# Substitutions in a minibinder against a DUF1659 domain-containing protein

The target is a DUF1659 domain-containing protein.

Target sequence: MNFELAEQSIQYTFGNKRYTNGLKSRMIKNVKKGAAADDLKKVGQAIAGLQEDSLDDVILVQKQRVIEAAE

Starting binder: SRKYSKRTRRRVVKVLIAQLIRDLEGGEDSKAEPEEDDDEETKRAIRASLAEYRRLREAYGARGMAGAFSILAAPLRAASQ

Folding the sequences together gives this model.
């Protein structure tokens, strides 16, 4: 038995006082497989910079399928 | 030396964010382009920003995403004067 990455999403949480609770989350679905965590954070930082927000959190959400392993 | 109007800056930001999201999704180059109702200064700014981002993205593939962040921050900081 083994696992195969079926799909993944990333949730960015942006910080700014203009938001109702000071935070606003954005989910990006269908994140390409094999994206490095460092790259995912840098994309979030770039988006936050463009919006003049802070980047408060980055959460990677994965679904993994159970598959049969080769011996 | 070049300054963009607030309208132009907003459009460039929207287009660049869409391109960043498209790249994160692993798609081909995005359909992020100037819209027909954008003025000429805005269209030029969008095309220039996308071209610079894509150029750095190609070079960046060996080094990570640091170049993309630099291109997104610098033009917008100058335009916010």

All structures and binding effects here are computed rather than measured, and they may be mistaken.

## E25→L, S30→M and F69→V

In the starting binder, our first template, E25 grazes target I28, K29, N30 and K32, S30 has no steady contact, and F69 rests on target A46. What happens with leucine, methionine and valine in their places?

Predicted affinity rises sharply, and this mutant becomes the template. The pose shifts: L25 meets target I28 and V43 and takes over binder L24's backbone-to-backbone hydrogen bond with target K32, while V69 touches target A46 and L50. Replacing a charge beside a nonpolar patch probably helps, though no substitution is tested alone.

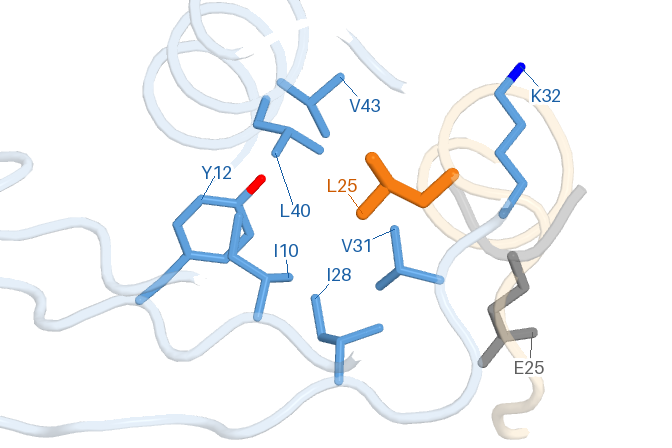
E25→L, with the old side chain gray, the new one orange, and target residues including I28, K32 and V43 blue. Dashes in these pictures mark polar contacts in a single prediction; only those that persist from model to model count as bonds in the text.

## L16→F, L25→Y and R63→D

Binder L16 lies against target L50, L25 against target I28 and V43, and R63 just reaches target D39. How do two aromatic rings and an acid fare here?

The mutant scores far below the template. It has no reliable pose, so crowding by the rings and repulsion from target D39 are only guesses.

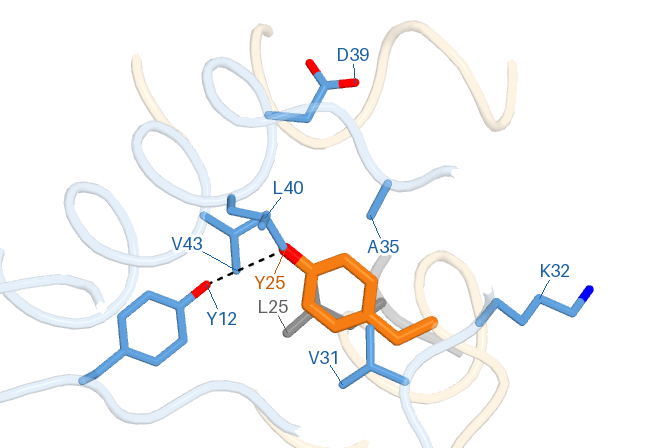
L25→Y among target Y12, V31, L40 and V43.

## L24→A, R63→M and V69→M

Binder L24 contacts target V43 and K32, R63 brushes target D39, and V69 covers target A46 and L50. What follows from an alanine and two methionines?

Predicted affinity is essentially unchanged, and the template stays. A24 keeps its hydrogen bond to target K32 but leaves V43, which binder L20 and A66 now touch. M63 leans on target D39, and M69 keeps valine's partners. The added packing may offset the loss.

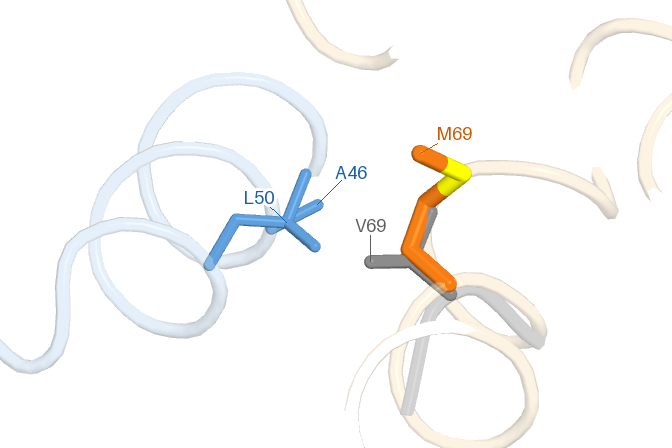
V69→M beside target A46 and L50.

## I17→W, E28→Y and R77→M

Binder I17 nestles among target I47, L50 and Q51, loop residue E28 hydrogen-bonds to target K29 and N30, and R77 skims target E52. What do tryptophan, tyrosine and methionine do?

They make a much poorer predicted binder. W17 keeps target I47 but trades L50 and Q51 for R26, Y28 loses the hydrogen bonds, and M77 settles on target E52. A poorly seated ring and a looser loop could both contribute.

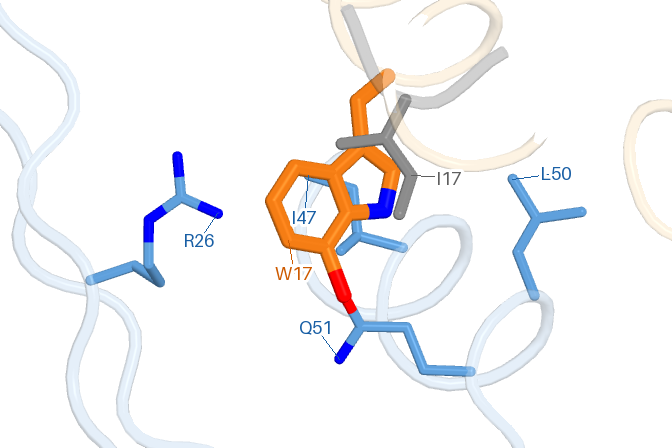
I17→W with target R26, I47, L50 and Q51.

## V13→Y, G26→E and A66→F

Binder V13 touches target L50, G26 lies lightly by target N30 and K32, and A66 meets target K42. What comes of enlarging all three?

Predicted affinity falls. Y13 stays on target L50, E26 leans on target K32, and F66 spreads over target D39, K42 and V43. Binder R63 also ends up near target K42, and repulsion between these positive charges may outweigh the extra contact.

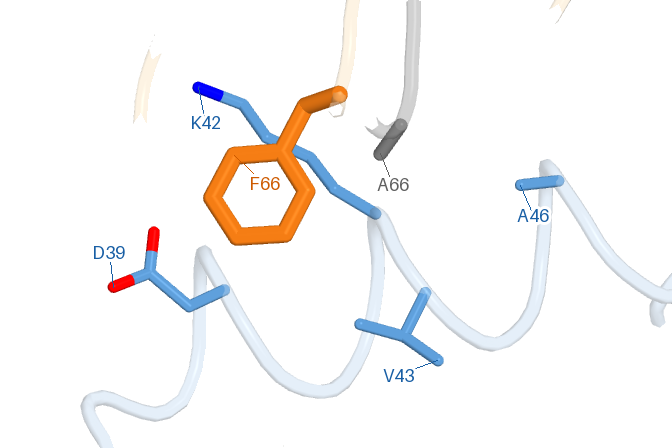
A66→F with target D39, K42, V43 and A46.

## I21→V, G27→V and A73→G

In the binder's first helix, I21 contacts target I28 and I47. Loop residue G27 grazes target K29 and N30, and A73 in the third helix grazes target L50. What if both helices lose a methyl group while the loop gains a side chain?

This mutant is a better predicted binder and becomes the template. V21 keeps target I28, V27 sits on target I28 and V31, and G73 remains marginal. Binder D29 gains a hydrogen bond to target N30, and R77 settles against target E52. Valine plausibly anchors the loop on nonpolar surface, although its share is not isolated.

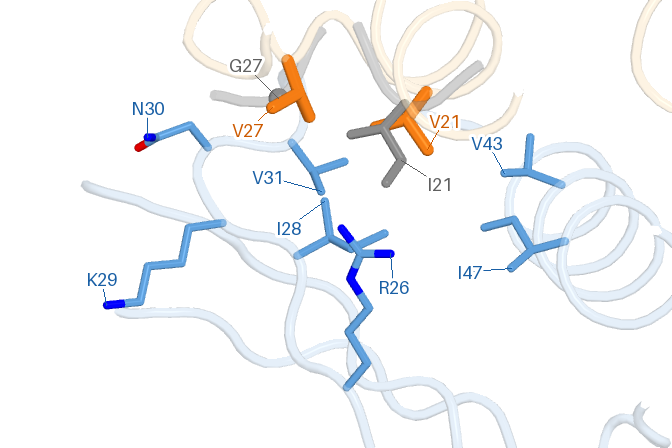
I21→V and G27→V with target I28, N30, V31 and I47.

## L25→M, G26→Q and R63→Q

Binder L25 now rests on target L40 and V43, G26 brushes target N30 and K32, and R63 forms a salt bridge with target D39. How do three flexible, neutral side chains compare?

Predicted affinity drops steeply. M25 additionally reaches target I10, I28 and V31, and Q26 hydrogen-bonds to target K32, but Q63 loses the salt bridge. That loss, or the cost of ordering flexible side chains, may exceed the gains.

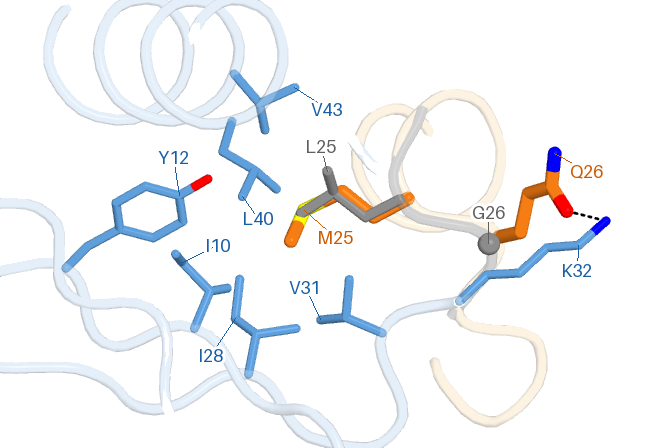
L25→M and G26→Q with target I10, I28, V31 and K32.

## V13→I and L25→V

Binder V13 sits on target L50, and L25 on target L40 and V43. What is the effect of adding a carbon to one and removing a carbon from the other?

The result is a far poorer predicted binder. Both residues keep their partners, and V25 adds target V31, but binder V27 slips off target I28. Valine branches close to the backbone and may suit this helix end less well than leucine, though the contacts hardly explain so large a fall.

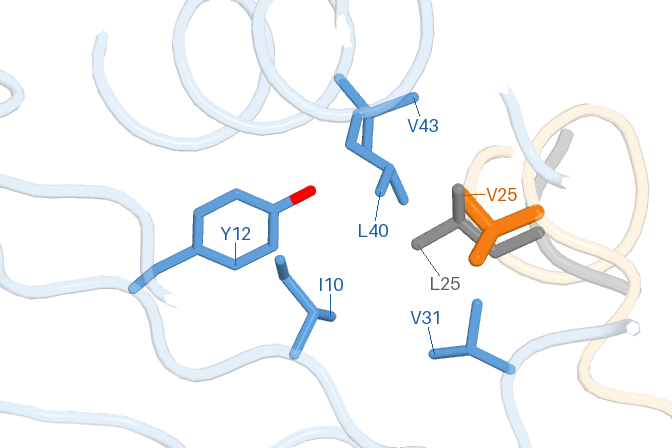
L25→V with target V31, L40 and V43.

## I17→V, V21→L and L24→Y

Along the binder's first helix, I17 contacts target I47, L50 and Q51, V21 target I28, and L24 target V43. What happens when bulk moves from the first position to the other two?

The mutant scores below the template. V17 holds only target I47, which L21 also reaches, and Y24 stays on target V43. Thinner packing at binder position 17 may be responsible, as may the loss of R63's salt bridge to target D39.

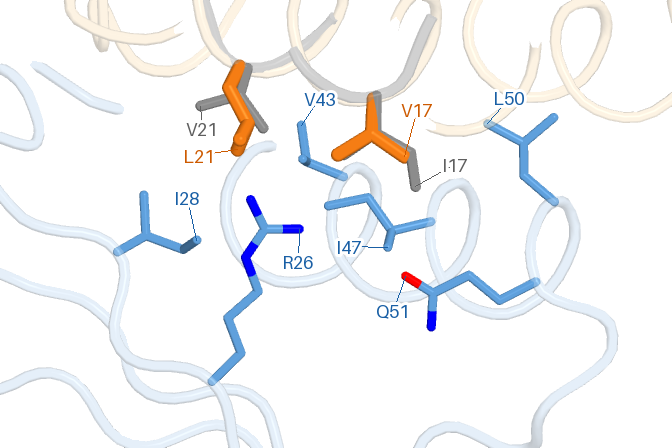
I17→V and V21→L with target I28, I47, L50 and Q51.

## I17→N, L25→F and R77→Q

Binder I17 lies on target I47, L50 and Q51, L25 on target L40 and V43, and R77 on target E52. Where do two amides and a ring leave the design?

Its predicted affinity falls. N17 hydrogen-bonds to target Q51 but leaves L50, and Q77 stays on target E52. F25 spreads to target I10, Y12, V31 and D39, while binder V27 loses target I28 and V31. The ring may displace the loop, and polar asparagine probably suits its oily surroundings poorly.

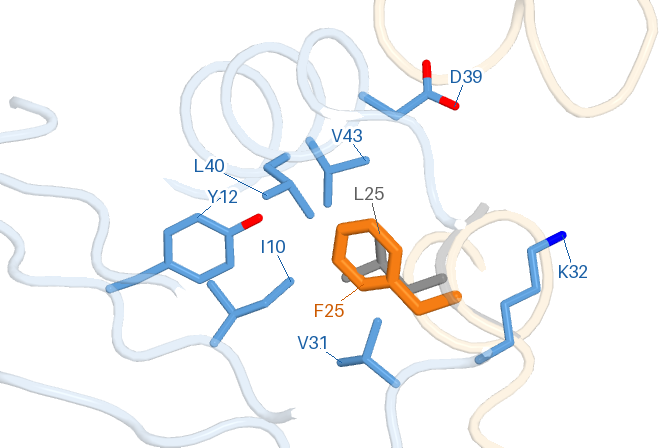
L25→F with target I10, Y12, V31, L40 and V43.

## L25→A, V27→T and R77→P

Binder L25 and V27 together cover target I28, V31, L40 and V43, while R77 touches target E52. What do alanine, threonine and proline make of these sites?

This mutant scores far below the template. A25 retains only its backbone hydrogen bond to target K32, T27 merely skims target N30, and P77 has no steady contact. Lost hydrophobic packing is a likely cause, and proline may also disturb the third helix.

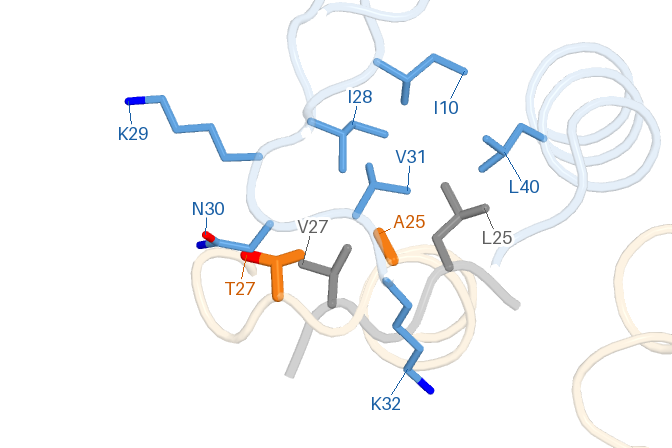
L25→A and V27→T with target I28, V31, K32 and L40.

## V13→I, G26→Y and R63→N

Binder V13 meets target L50, G26 grazes target N30 and K32, and R63 pairs with target D39. How does the design respond to isoleucine, tyrosine and asparagine?

It becomes a poorer predicted binder. I13 keeps target L50 and Y26 lies along target K32, but short, neutral N63 loses the salt bridge. That may be the cost, or the loop may need glycine's backbone freedom.

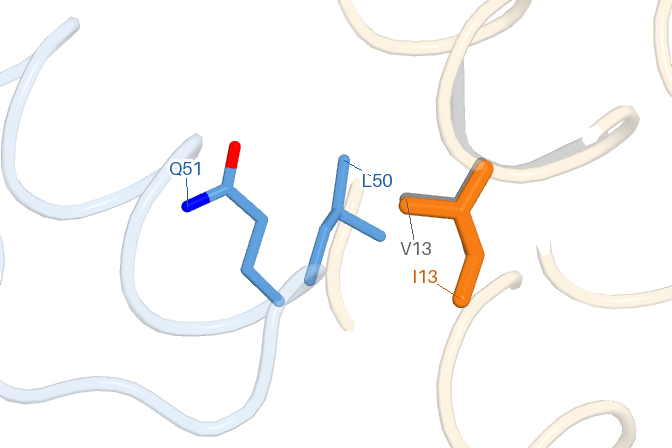
V13→I beside target L50 and Q51.

## V21→Y, G73→F and R77→H

Binder V21 touches target I28, G73 scarcely reaches target L50, and R77 rests on target E52. What happens with a ring at each position?

Predicted affinity falls a long way. Y21 extends to target Y12 and I47, F73 covers target L50, and H77 keeps target E52. These contacts do not explain the outcome, though fitting the rings may introduce strain.

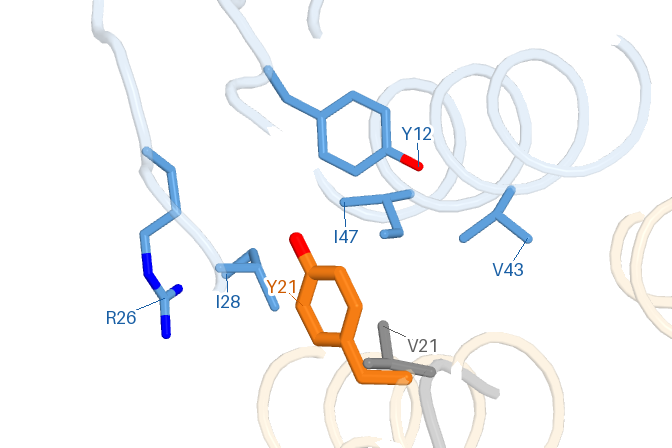
V21→Y with target Y12, I28 and I47.

## L25→S, G26→E and R77→K

Binder L25 contacts target L40 and V43 and bonds to the backbone of target K32. G26 brushes target N30 and K32, and R77 meets target E52. What do serine, glutamate and lysine bring?

They give a much poorer predicted binder. In a shifted pose, S25 hydrogen-bonds to target K29 and E26 to target N30 and K33, while K77 loses contact and binder V27 leaves target I28 and V31. The new polar bonds apparently cannot replace buried hydrophobic surface.

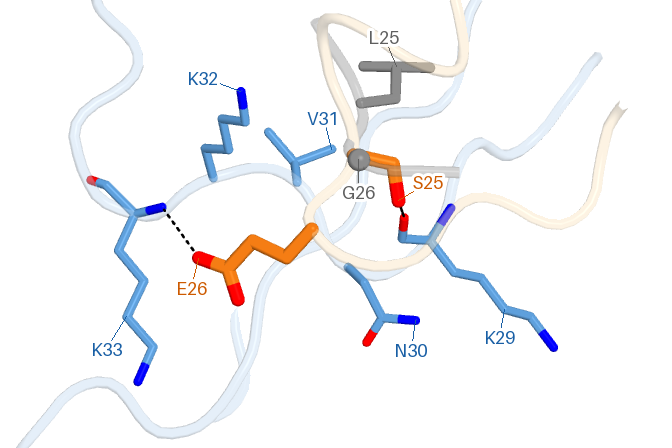
L25→S and G26→E with target K29, N30, K32 and K33, the old binder superimposed on the new pose.

## L24→V and E52→D

Binder L24 leans on target V43, while the binder's own E52, in its second helix, has no steady target contact. What does shortening both do?

Predicted affinity rises, and the mutant becomes the template. V24 touches target D39 as well as V43, and binder A66 also gains target V43. Since D52 still makes no steady contact, a snugger fit around valine is the likelier explanation, although the substitutions are not separated.

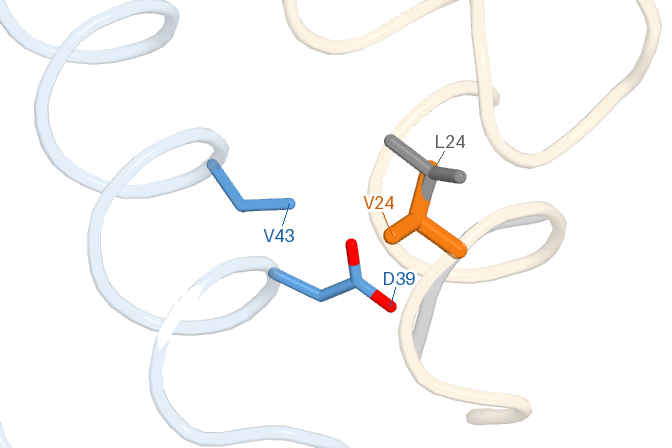
L24→V beside target D39 and V43.

## I17→A, L20→R and L25→I

Binder I17 now contacts target I47 and Q51, L20 skims target V43 and A46, and L25 sits on target L40 and V43. How do a truncation, a charge and an isomer fare together?

The mutant scores far below the template, and its placement on the target is uncertain. Removing nonpolar surface while putting a charge beside the target's hydrophobic helix face could explain this, but there are no dependable contacts to check.

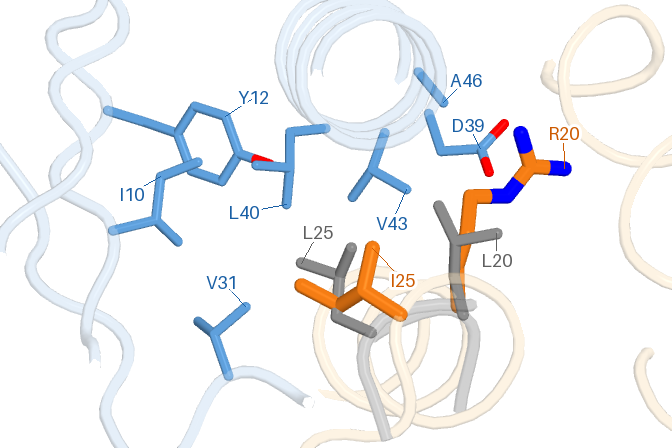
L25→I and L20→R with target L40, V43 and A46.

## R9→P, V24→S and A66→G

Binder R9 forms a salt bridge with target E52, V24 touches target D39 and V43, and A66 meets target K42 and V43. What follows from proline, serine and glycine at these helical positions?

There is a large fall in predicted affinity. P9 loses its salt bridge, S24 and G66 make only glancing contact, and binder R63 parts from target D39. Lost contacts probably matter, and proline and glycine also tend to destabilize helices.

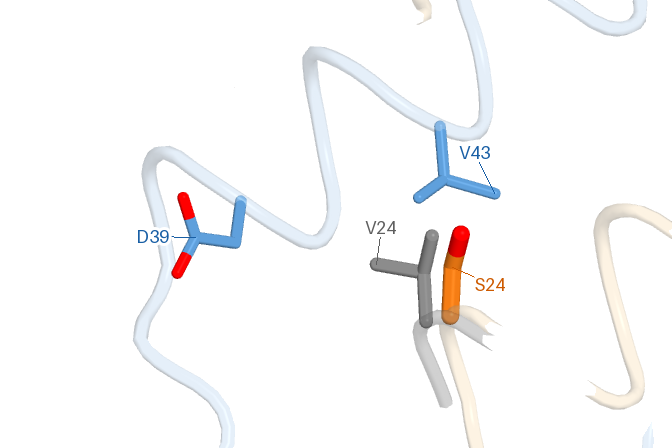
V24→S beside target D39 and V43.

## V21→L, V27→G and S80→G

Binder V21 touches target I28, V27 covers target I28 and V31, and S80, near the chain's end, has no steady contact. What results from a leucine and two glycines?

The mutant is a far poorer predicted binder. L21 adds target I47 and G80 stays free, but G27 only grazes target K29 and N30, and binder D29 loses its hydrogen bond to target N30. This supports the inference that V27 anchors the loop.

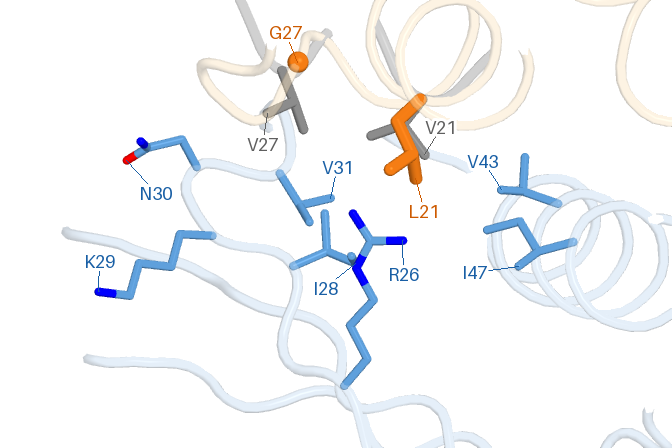
V21→L and V27→G with target I28, N30, V31 and I47.

## What the predictions favor

The best design carries I21→V, L24→V, E25→L, G27→V, S30→M, E52→D, F69→V and A73→G. It is a far better predicted binder than the start, with a confidently modelled interface.

Its sequence: SRKYSKRTRRRVVKVLIAQLVRDVLGVEDMKAEPEEDDDEETKRAIRASLADYRRLREAYGARGMAGAVSILGAPLRAASQ

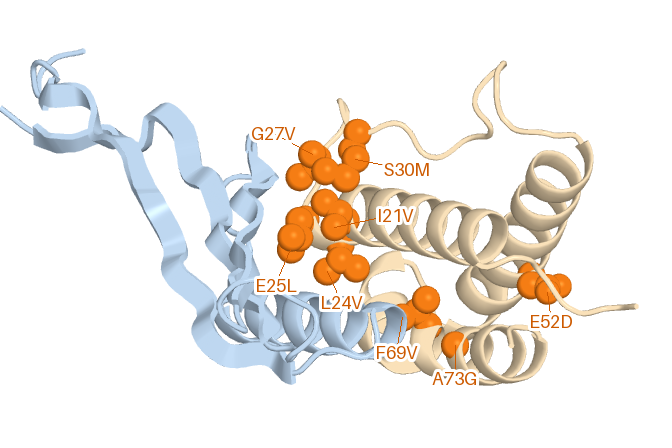
The final complex, with the target pale blue, the binder pale orange and side chains that differ from the start as orange spheres.

The predictions favor a stripe of moderately sized aliphatic side chains along the binder's first helix: V13 on target L50, I17 on target I47 and Q51, V21 on target I28, V24 on target D39 and V43, and L25 on target L40 and V43. Every mutant replacing I17 or L25 scores below its template, though each also carries other substitutions.

Next to this stripe, they favor a nonpolar V27 on target I28 and V31, flanked by hydrogen bonds from binder L25's backbone to target K32 and from binder D29 to target N30. The third helix supplies compact A66 against target K42 and V43, V69 against target L50, and R77 against target E52. Arginines at binder positions 9 and 63 form salt bridges with target E52 and D39.

The predictions weigh against aromatic rings or polar residues in the stripe, stripping the side chain from binder position 25 or 27, replacing binder G26, and putting proline in a helix. Several bulkier mutants touch more of the target yet score lower, so a close fit that keeps the loop and salt bridges in place appears to matter more than added contact.